# Changing a minibinder against a DUF952 protein

A tryptophan, with its broad double ring, marks the binding site on this DUF952 domain-containing protein from Alphaproteobacteria. It sits on a strand between two valines, and the site extends onto neighboring helices and loops.

Target sequence: MGSLWRDVATQREGSQSLCNAHRGDAKESSRAMLPPDRLTRAIPHGKTMAMILIYKLFRAAEYDALVAAGETAGAPVDLADGYVHFSTGDQVAVTAAKHFAGVGGLKLLAIDADALGDDLKWEVSRGGALFPHLYRKLRVADVVWVRDLPLQDGQHQFDGVTL

The starting binder, 69 residues long: MSEEAEGFVRFFELSFQYIKQNPSEINLALSRAAVEAALKEASPEDRPVVEERMEIYEELAAEVRARMQ

Here is the predicted structure of the unmutated complex.
């Protein structure tokens, strides 16, 4: 399941200022207009609202760069594609296993998807699932929390995180 | 206040709700960086809201750090 990262990086040989959406697979189909969160939760009157978290995996240096600069265009694959890739809670462990196998020092960043507005697109990708893509730089104020993601016995440990 | 300031206030509340439940220097540093970035970019209309959050940050951070000892 890692070929999306490779394909996306390969196709984005310029800077993100060239901003070509992938016309074939990523063209603005109506399937990407409604993420599942809208269908599952009504806004309760006076009760705790459900928050939809999406996640980014960064190597330590990528995280440090975000904090130092206040914003980032993402990891190299994000730069190549012109948008920042995220995972849902259901997707992030697979992302770690496929793209970060054996990589220590990872940071898990949580972002409130609803706060990103129209710059966040939900687009069909590998496996037919919707993946969240941010069509702007990720800002440090987009990140609600961060934690270390330990590597134990070859697997990243998500214990203590409600995904 | 502007929609951008409303988003920052929501971010700040969520970030510190997490920090209170999970005290850590990494999240204190993250939250501080976010407030500092917001101060740098704030419009004149929004600046008082962000400045208030910097003051609140300093008080909450001190409280959280005391609990970590």
């Amino acid at each position: 399941m890692g070929s999306l990262w490779r394909d996306v990086a390969t196709q984005r040989e310029g800077s993100q200022s060239l901003c070509n959406a992938h016309r074939g697979d990523a063209k603005e189909s109506s399937r990407a207009m409604l993420p599942p969160d809208r269908l599952t939760r009504a806004i309760p009157h006076g009760k705790t609202m459900a928050m939809i978290l999406i996640y980014k995996l960064f190597r330590a240096a990528e995280y440090d760069a975000l904090v130092a600069a206040g914003e980032t265009a993402g990891a190299p694959v994000d730069l190549a594609d012109g948008y920042v890739h995220f995972s849902t809670g259901d997707q992030v462990a697979v992302t770690a296993a496929k793209h970060f196998a054996g990589v220590g020092g990872l940071k898990l960043l949580a972002i409130d998807a609803d706060a990103l507005g129209d710059d966040l697109k939900w687009e069909v990708s590998r496996g037919g699932a919707l993946f969240p893509h941010l069509y702007r730089k990720l800002r440090v104020a987009d990140v609600v929390w961060v934690r270390d993601l330990p590597l134990q016995d070859g697997q990243h440990q998500f214990d203590g995180v409600t995904l | 206040m502007s929609e951008e300031a409303e988003g920052f206030v929501r971010f700040f509340e969520l970030s510190f709700q997490y920090i209170k439940q999970n005290p850590s220097e990494i999240n204190l540093a993250l939250s501080r960086a976010a407030v500092e970035a917001a101060l740098k970019e704030a419009s004149p209309e929004d600046r008082p809201v962000v400045e208030e959050r910097m003051e609140i940050y300093e008080e909450l951070a001190a409280e959280v750090r005391a609990r970590m000892q």

Every structure and every verdict on binding here comes from computation, not measurement.

At the start, binder helix 1 places Tyr18 against that tryptophan, target Trp145. Its Leu14 and Phe11 meet target Met51 and Ala141, and its Arg10 forms a salt bridge with target Asp112. Helix 2 contributes Ile26, Asn27, Leu30 and Ala34. Each mutant is made from, and compared with, the template, meaning the best design so far.

## F11L/L30A

Per the model, F11L/L30A greatly lowers affinity. In the template, binder Phe11 rests on target Ala141, and binder Leu30 sits among target Tyr63, Val143, Trp145 and Val146. The mutant cannot be placed reliably. Alanine may leave that hydrophobic patch unfilled, but this pair does not separate the two changes.

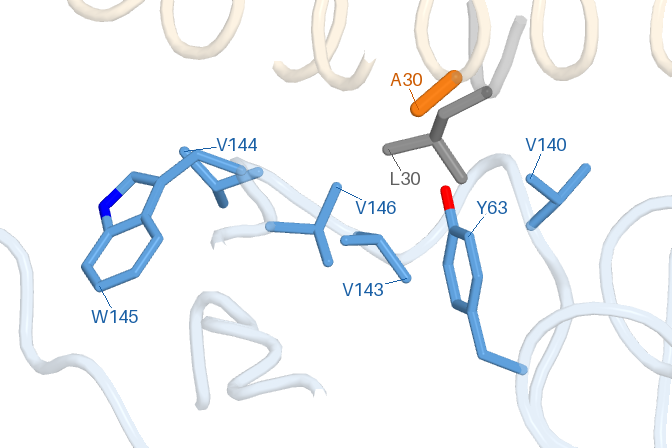
L30A, with the old side chain gray and the new one orange, beside target residues in blue, including Tyr63, Val143 and Trp145. Dashes in these pictures mark polar contacts in a single prediction; the text goes by what most predictions agree on, which may be fewer bonds.

## I26N/L30Y

The I26N/L30Y mutant is predicted to bind far less tightly than the template. Binder Ile26 normally lies against target Lys107 and Val146, one helical turn from binder Leu30. No dependable complex emerges. Both changes bring polar groups to a largely nonpolar surface, and either could be costly.

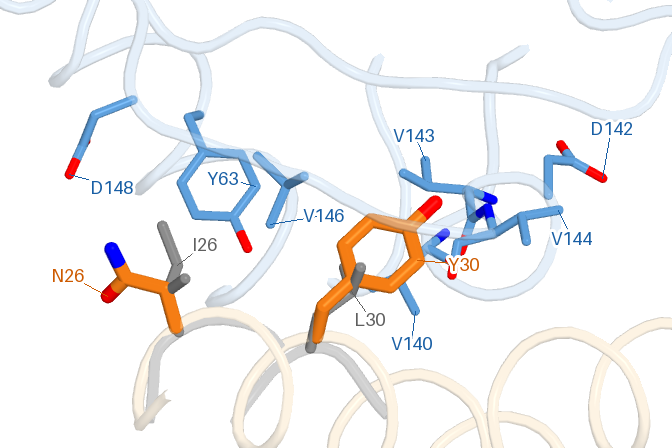
I26N/L30Y laid onto the template's pose, near target Tyr63, Val143 and Val146.

## L30F/A34L

With L30F/A34L, computed binding deteriorates sharply. Binder Ala34 fits against target Val140 and Ala141, next to the patch under binder Leu30. Both replacements are hydrophobic but larger, so crowding is plausible, although the model offers no trustworthy arrangement to confirm it.

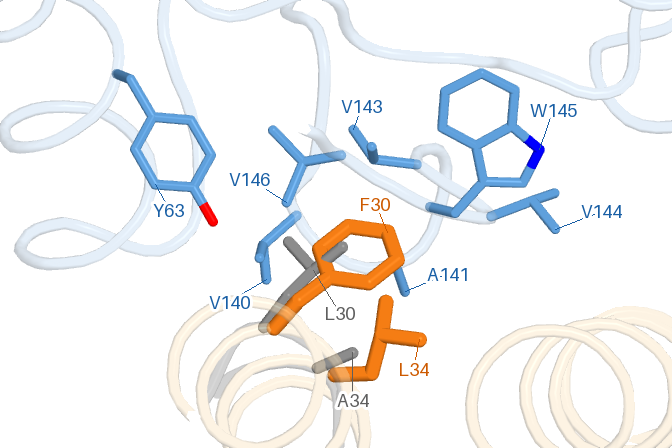
L30F/A34L laid onto the template's pose, with target Tyr63, Val140, Ala141 and Trp145.

## Y18R/L30K

What Y18R/L30K produces is much weaker predicted binding. Binder Tyr18 and Leu30 both touch target Trp145 in the template, whereas the mutant's position is uncertain. Burying a lysine among nonpolar groups is generally expensive, though the arginine may share the blame.

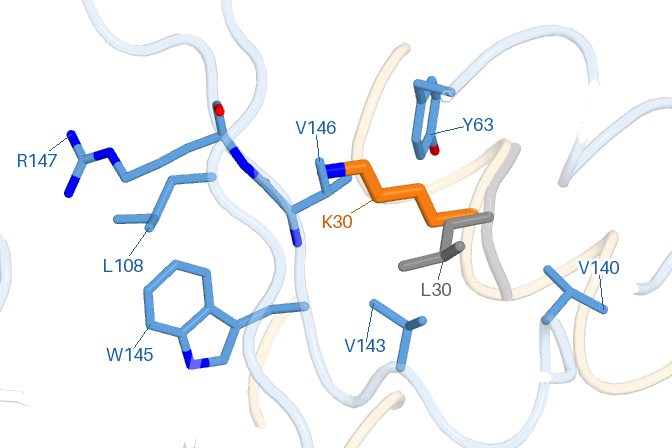
L30K laid onto the template's pose, among target Tyr63, Val143, Trp145 and Val146.

## G7N/E63R

In the model, G7N/E63R makes the binder stickier toward the target. Neither Gly7 in binder helix 1 nor Glu63 in helix 3 has a lasting contact beforehand. The binder shifts, so that its Asn7 grazes target Ala115 and its Arg63 and Leu60 reach target Leu39. This added packing may outweigh repulsion between Arg63 and nearby target Arg38. Both changes enter the template.

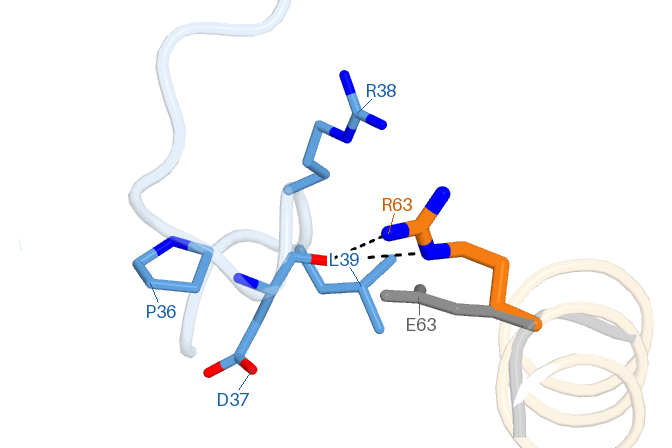
E63R, with the old binder laid onto the new pose, beside target Arg38 and Leu39.

## Y18D/K20T

The predicted grip of the Y18D/K20T mutant loosens greatly. Binder Asp18 still touches target Trp145 and adds a salt bridge to target Arg147, while binder position 20 stays off the interface. As the binder moves, its Leu14 loses target Met49. A new salt bridge seems a poor exchange for an aromatic ring, although K20T may also matter.

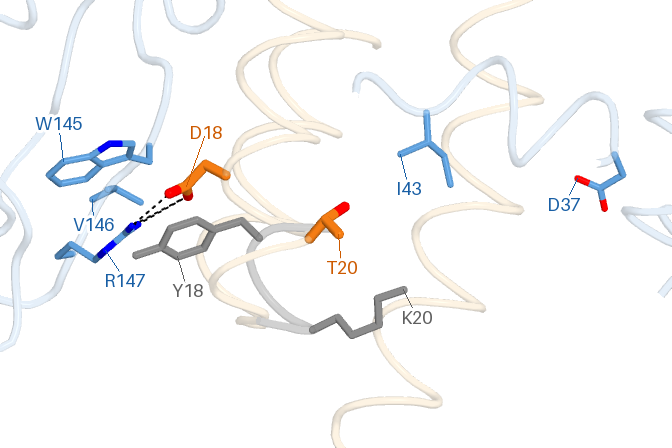
Y18D/K20T, with target residues including Trp145 and Arg147.

## L30I/L60I

L30I/L60I is expected to cut affinity steeply. In the template, binder Leu30 covers its hydrophobic patch and binder Leu60 leans on target Leu39; the mutant finds no convincing placement. Isoleucine matches leucine in size but branches nearer the backbone and favors helices less, so hydrophobicity alone is probably insufficient at one or both positions.

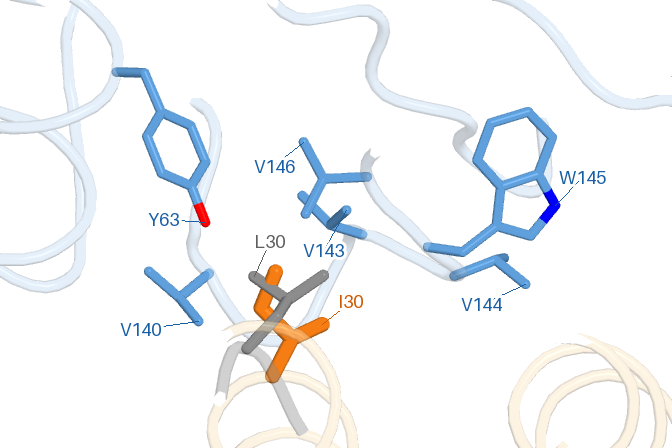
L30I among target Tyr63, Val143, Trp145 and Val146.

## F16Y/K20E

The modelled F16Y/K20E complex is tighter than the template's. Neither position in binder helix 1 holds a steady contact before or after, so direct contacts do not explain the gain. The binder resettles: its Arg10 gains a salt bridge with target Asp114, its Leu60 and Arg63 leave target Leu39, and Arg63 escapes the like charge of target Arg38. Both changes are carried forward.

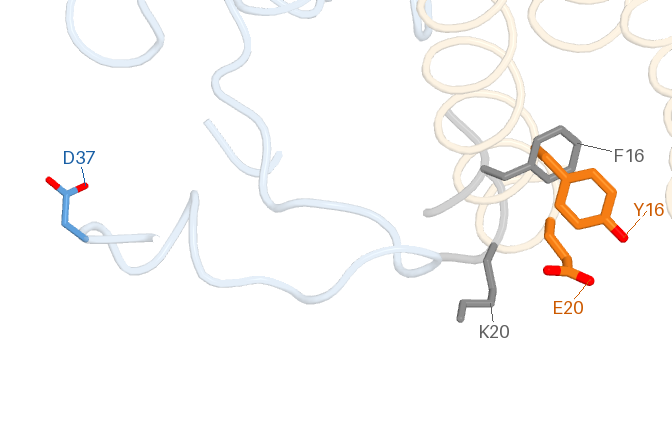
F16Y/K20E, shown with target Asp37.

## I26F/N27K

With I26F/N27K, predicted binding falls far below the template's. Binder Ile26 now contacts target Tyr63, Lys107 and Val146, while binder Asn27 lies on target Trp145 and hydrogen bonds to the Val146 backbone. The mutant has no well-defined binding mode. The ring may fit poorly, or the long lysine may fail to replace the hydrogen bond.

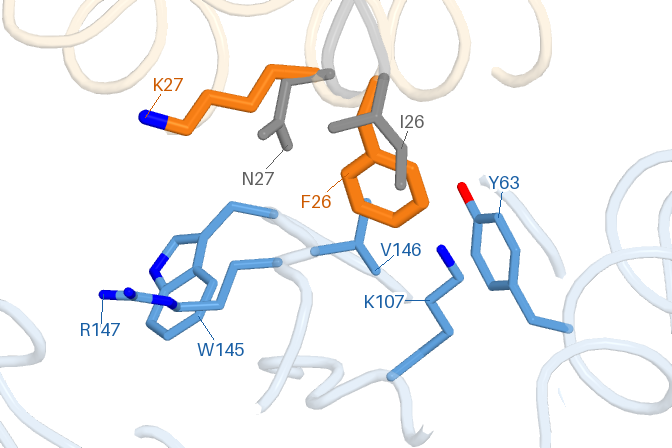
I26F/N27K laid onto the template's pose, near target Tyr63, Lys107, Trp145 and Val146.

## L30F/A33R

L30F/A33R yields weaker computed binding. In a shifted pose, binder Phe30 keeps target Tyr63, Val143 and Val146, adds Leu66, Val67 and Val140, and loses Trp145. Binder Ala33 only brushes target Val67 and Val140, whereas Arg33 presses on both and hydrogen bonds to the Val67 backbone. Extra contacts need not help, perhaps because they come at the expense of the original fit.

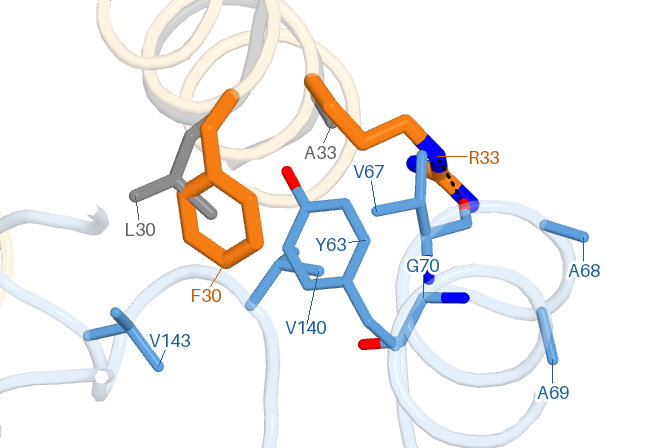
L30F/A33R beside target Tyr63, Val67, Val140 and Val143.

## F11L

F11L renders the binder stickier, according to the prediction. Binder Phe11 lies on target Ala141, Val143 and Val144, while Leu11 meets target Ala115 instead. Binder Glu13 gains target Pro35, and the bridge from binder Arg10 to target Asp114 disappears. The smaller side chain may let helix 1 settle better, and F11L joins the template. This points to L30A as the likely problem in F11L/L30A, although that template was different.

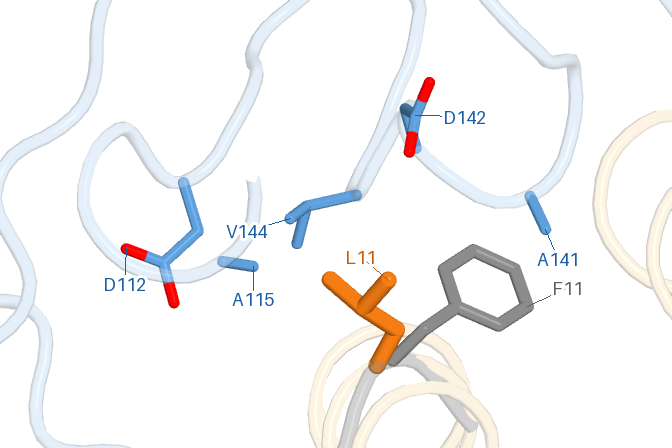
F11L, with the old binder laid onto the new pose, near target Ala115, Ala141 and Val144.

## I26E

The modelled grip of the I26E mutant loosens. Like isoleucine, binder Glu26 touches target Tyr63 and Val146. It also forms a salt bridge with target Lys107, but lies close to target Asp148, and binder Leu30 slips off Tyr63. Repulsion and lost packing probably outweigh the new ion pair.

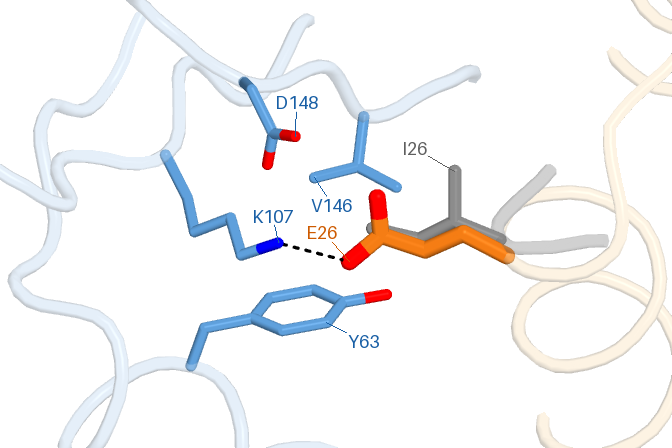
I26E among target Tyr63, Lys107, Val146 and Asp148.

## I26P

Per the model, I26P lowers affinity by a wide margin. Binder Pro26 loses target Lys107 and only skims Tyr63 and Val146. Helix 1 suffers too: binder Glu13 and Tyr16 leave target Pro35, and binder Leu14 leaves target Asp112. Proline probably lacks the reach of isoleucine and may also disturb helix 2.

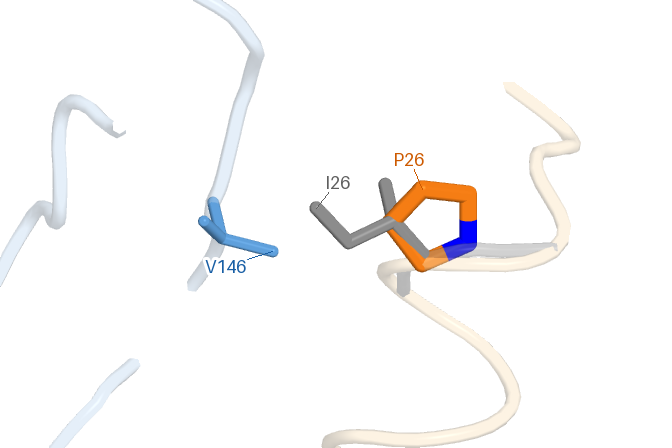
I26P, with the old binder laid onto the new pose, beside target Val146.

## E13F

The E13F mutant is predicted to bind about as tightly as the template. Binder Glu13 rests against target Pro35, Leu39 and Ile43; Phe13 keeps the latter two and trades Pro35 for Trp5 and Thr40. The binder's amino end gains contacts, including a salt bridge from Glu4 to target Arg139, while its Leu14 and Tyr16 lose some. Gains and losses appear to cancel, and the template keeps Glu13.

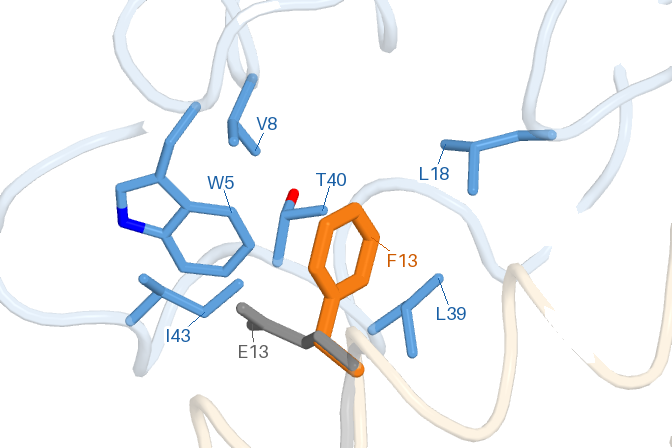
E13F, with the old binder laid onto the new pose, near target Trp5, Leu39, Thr40 and Ile43.

## A34W

With A34W, computed binding deteriorates severely. The methyl group of binder Ala34 nestles against target Val140 and Ala141, and with tryptophan there the model cannot seat the binder with confidence. The space probably admits only a small side chain, a reading that also fits L30F/A34L.

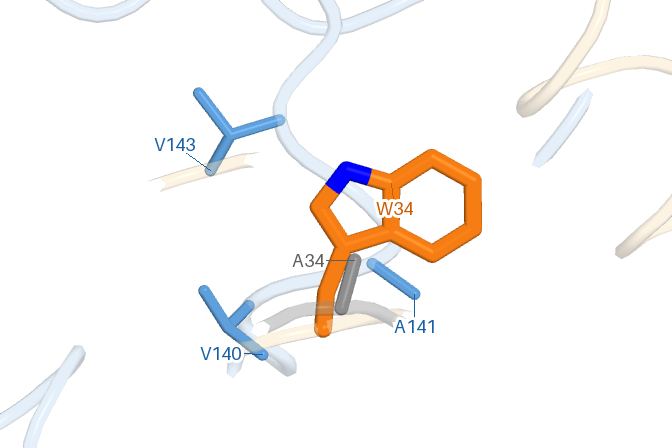
A34W laid onto the template's pose, against target Val140, Ala141 and Val143.

## P44K/R53P

What P44K/R53P produces is far weaker predicted binding. Both positions belong to binder helix 3. Position 44 has no stable target contact either way, while position 53 goes from grazing target Leu39 to resting on target Trp5. Binder Glu13 and Tyr16 lose target Pro35, and binder Leu14 loses target Val144. A proline within the helix may distort the fold, though its effect is not isolated.

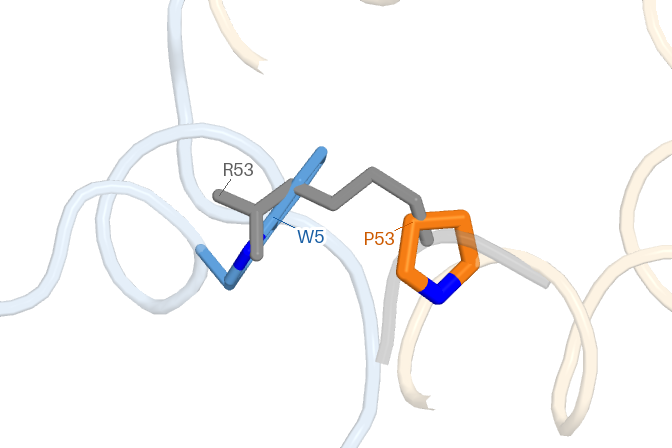
R53P, with the old binder laid onto the new pose, beside target Trp5.

## G7N/F11L/F16Y/K20E/E63R

The best design overall is the template reached with F11L, which also carries G7N/E63R and F16Y/K20E. It is predicted to bind far better than the starting binder, and its interface is modelled with confidence.

Final sequence: MSEEAENFVRLFELSYQYIEQNPSEINLALSRAAVEAALKEASPEDRPVVEERMEIYEELAARVRARMQ

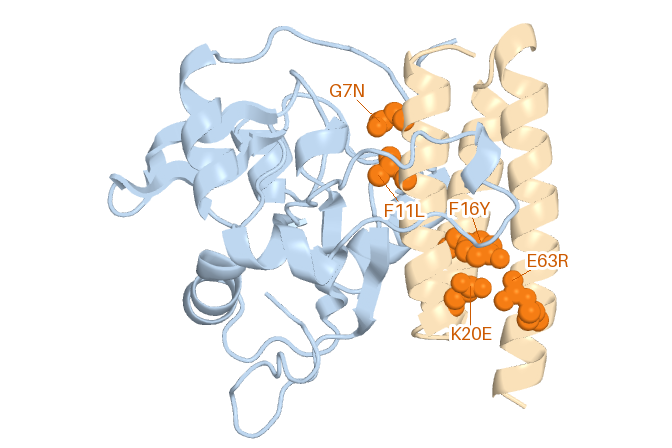
The whole final complex, with the target pale blue, the binder pale orange and the side chains that differ from the start as orange spheres.

## What this target wants from a binder

The predictions favor a closely fitted helix 2 on the surface around target Tyr63, Trp145 and Val146. On the binder, that means nonpolar isoleucine at 26, leucine at 30 and a small alanine at 34, supported by the hydrogen bond from Asn27 to the target backbone and by the ring of Tyr18 from helix 1. Single changes back the preferences at 26 and 34, while those at 18, 27 and 30 rest on paired changes.

The rest of binder helix 1 has more latitude. Leucine is favored over phenylalanine at 11, position 13 accepts glutamate or phenylalanine, and Leu14 covers target Met51, Asp112 and Val144. Binder Tyr16 and Glu20 are favored as a pair, as are Asn7 and Arg63, although of these only Tyr16 touches the target in the final complex. At the edges, binder Glu4 and Phe8 meet target Trp5, and binder Glu52 forms a salt bridge with target Arg38.

The predictions argue against bulk at binder position 34, glutamate or proline at 26, and probably any reshaping of Leu30 or a proline inside helix 3. They also discourage giving up well-fitted hydrophobic packing for a salt bridge.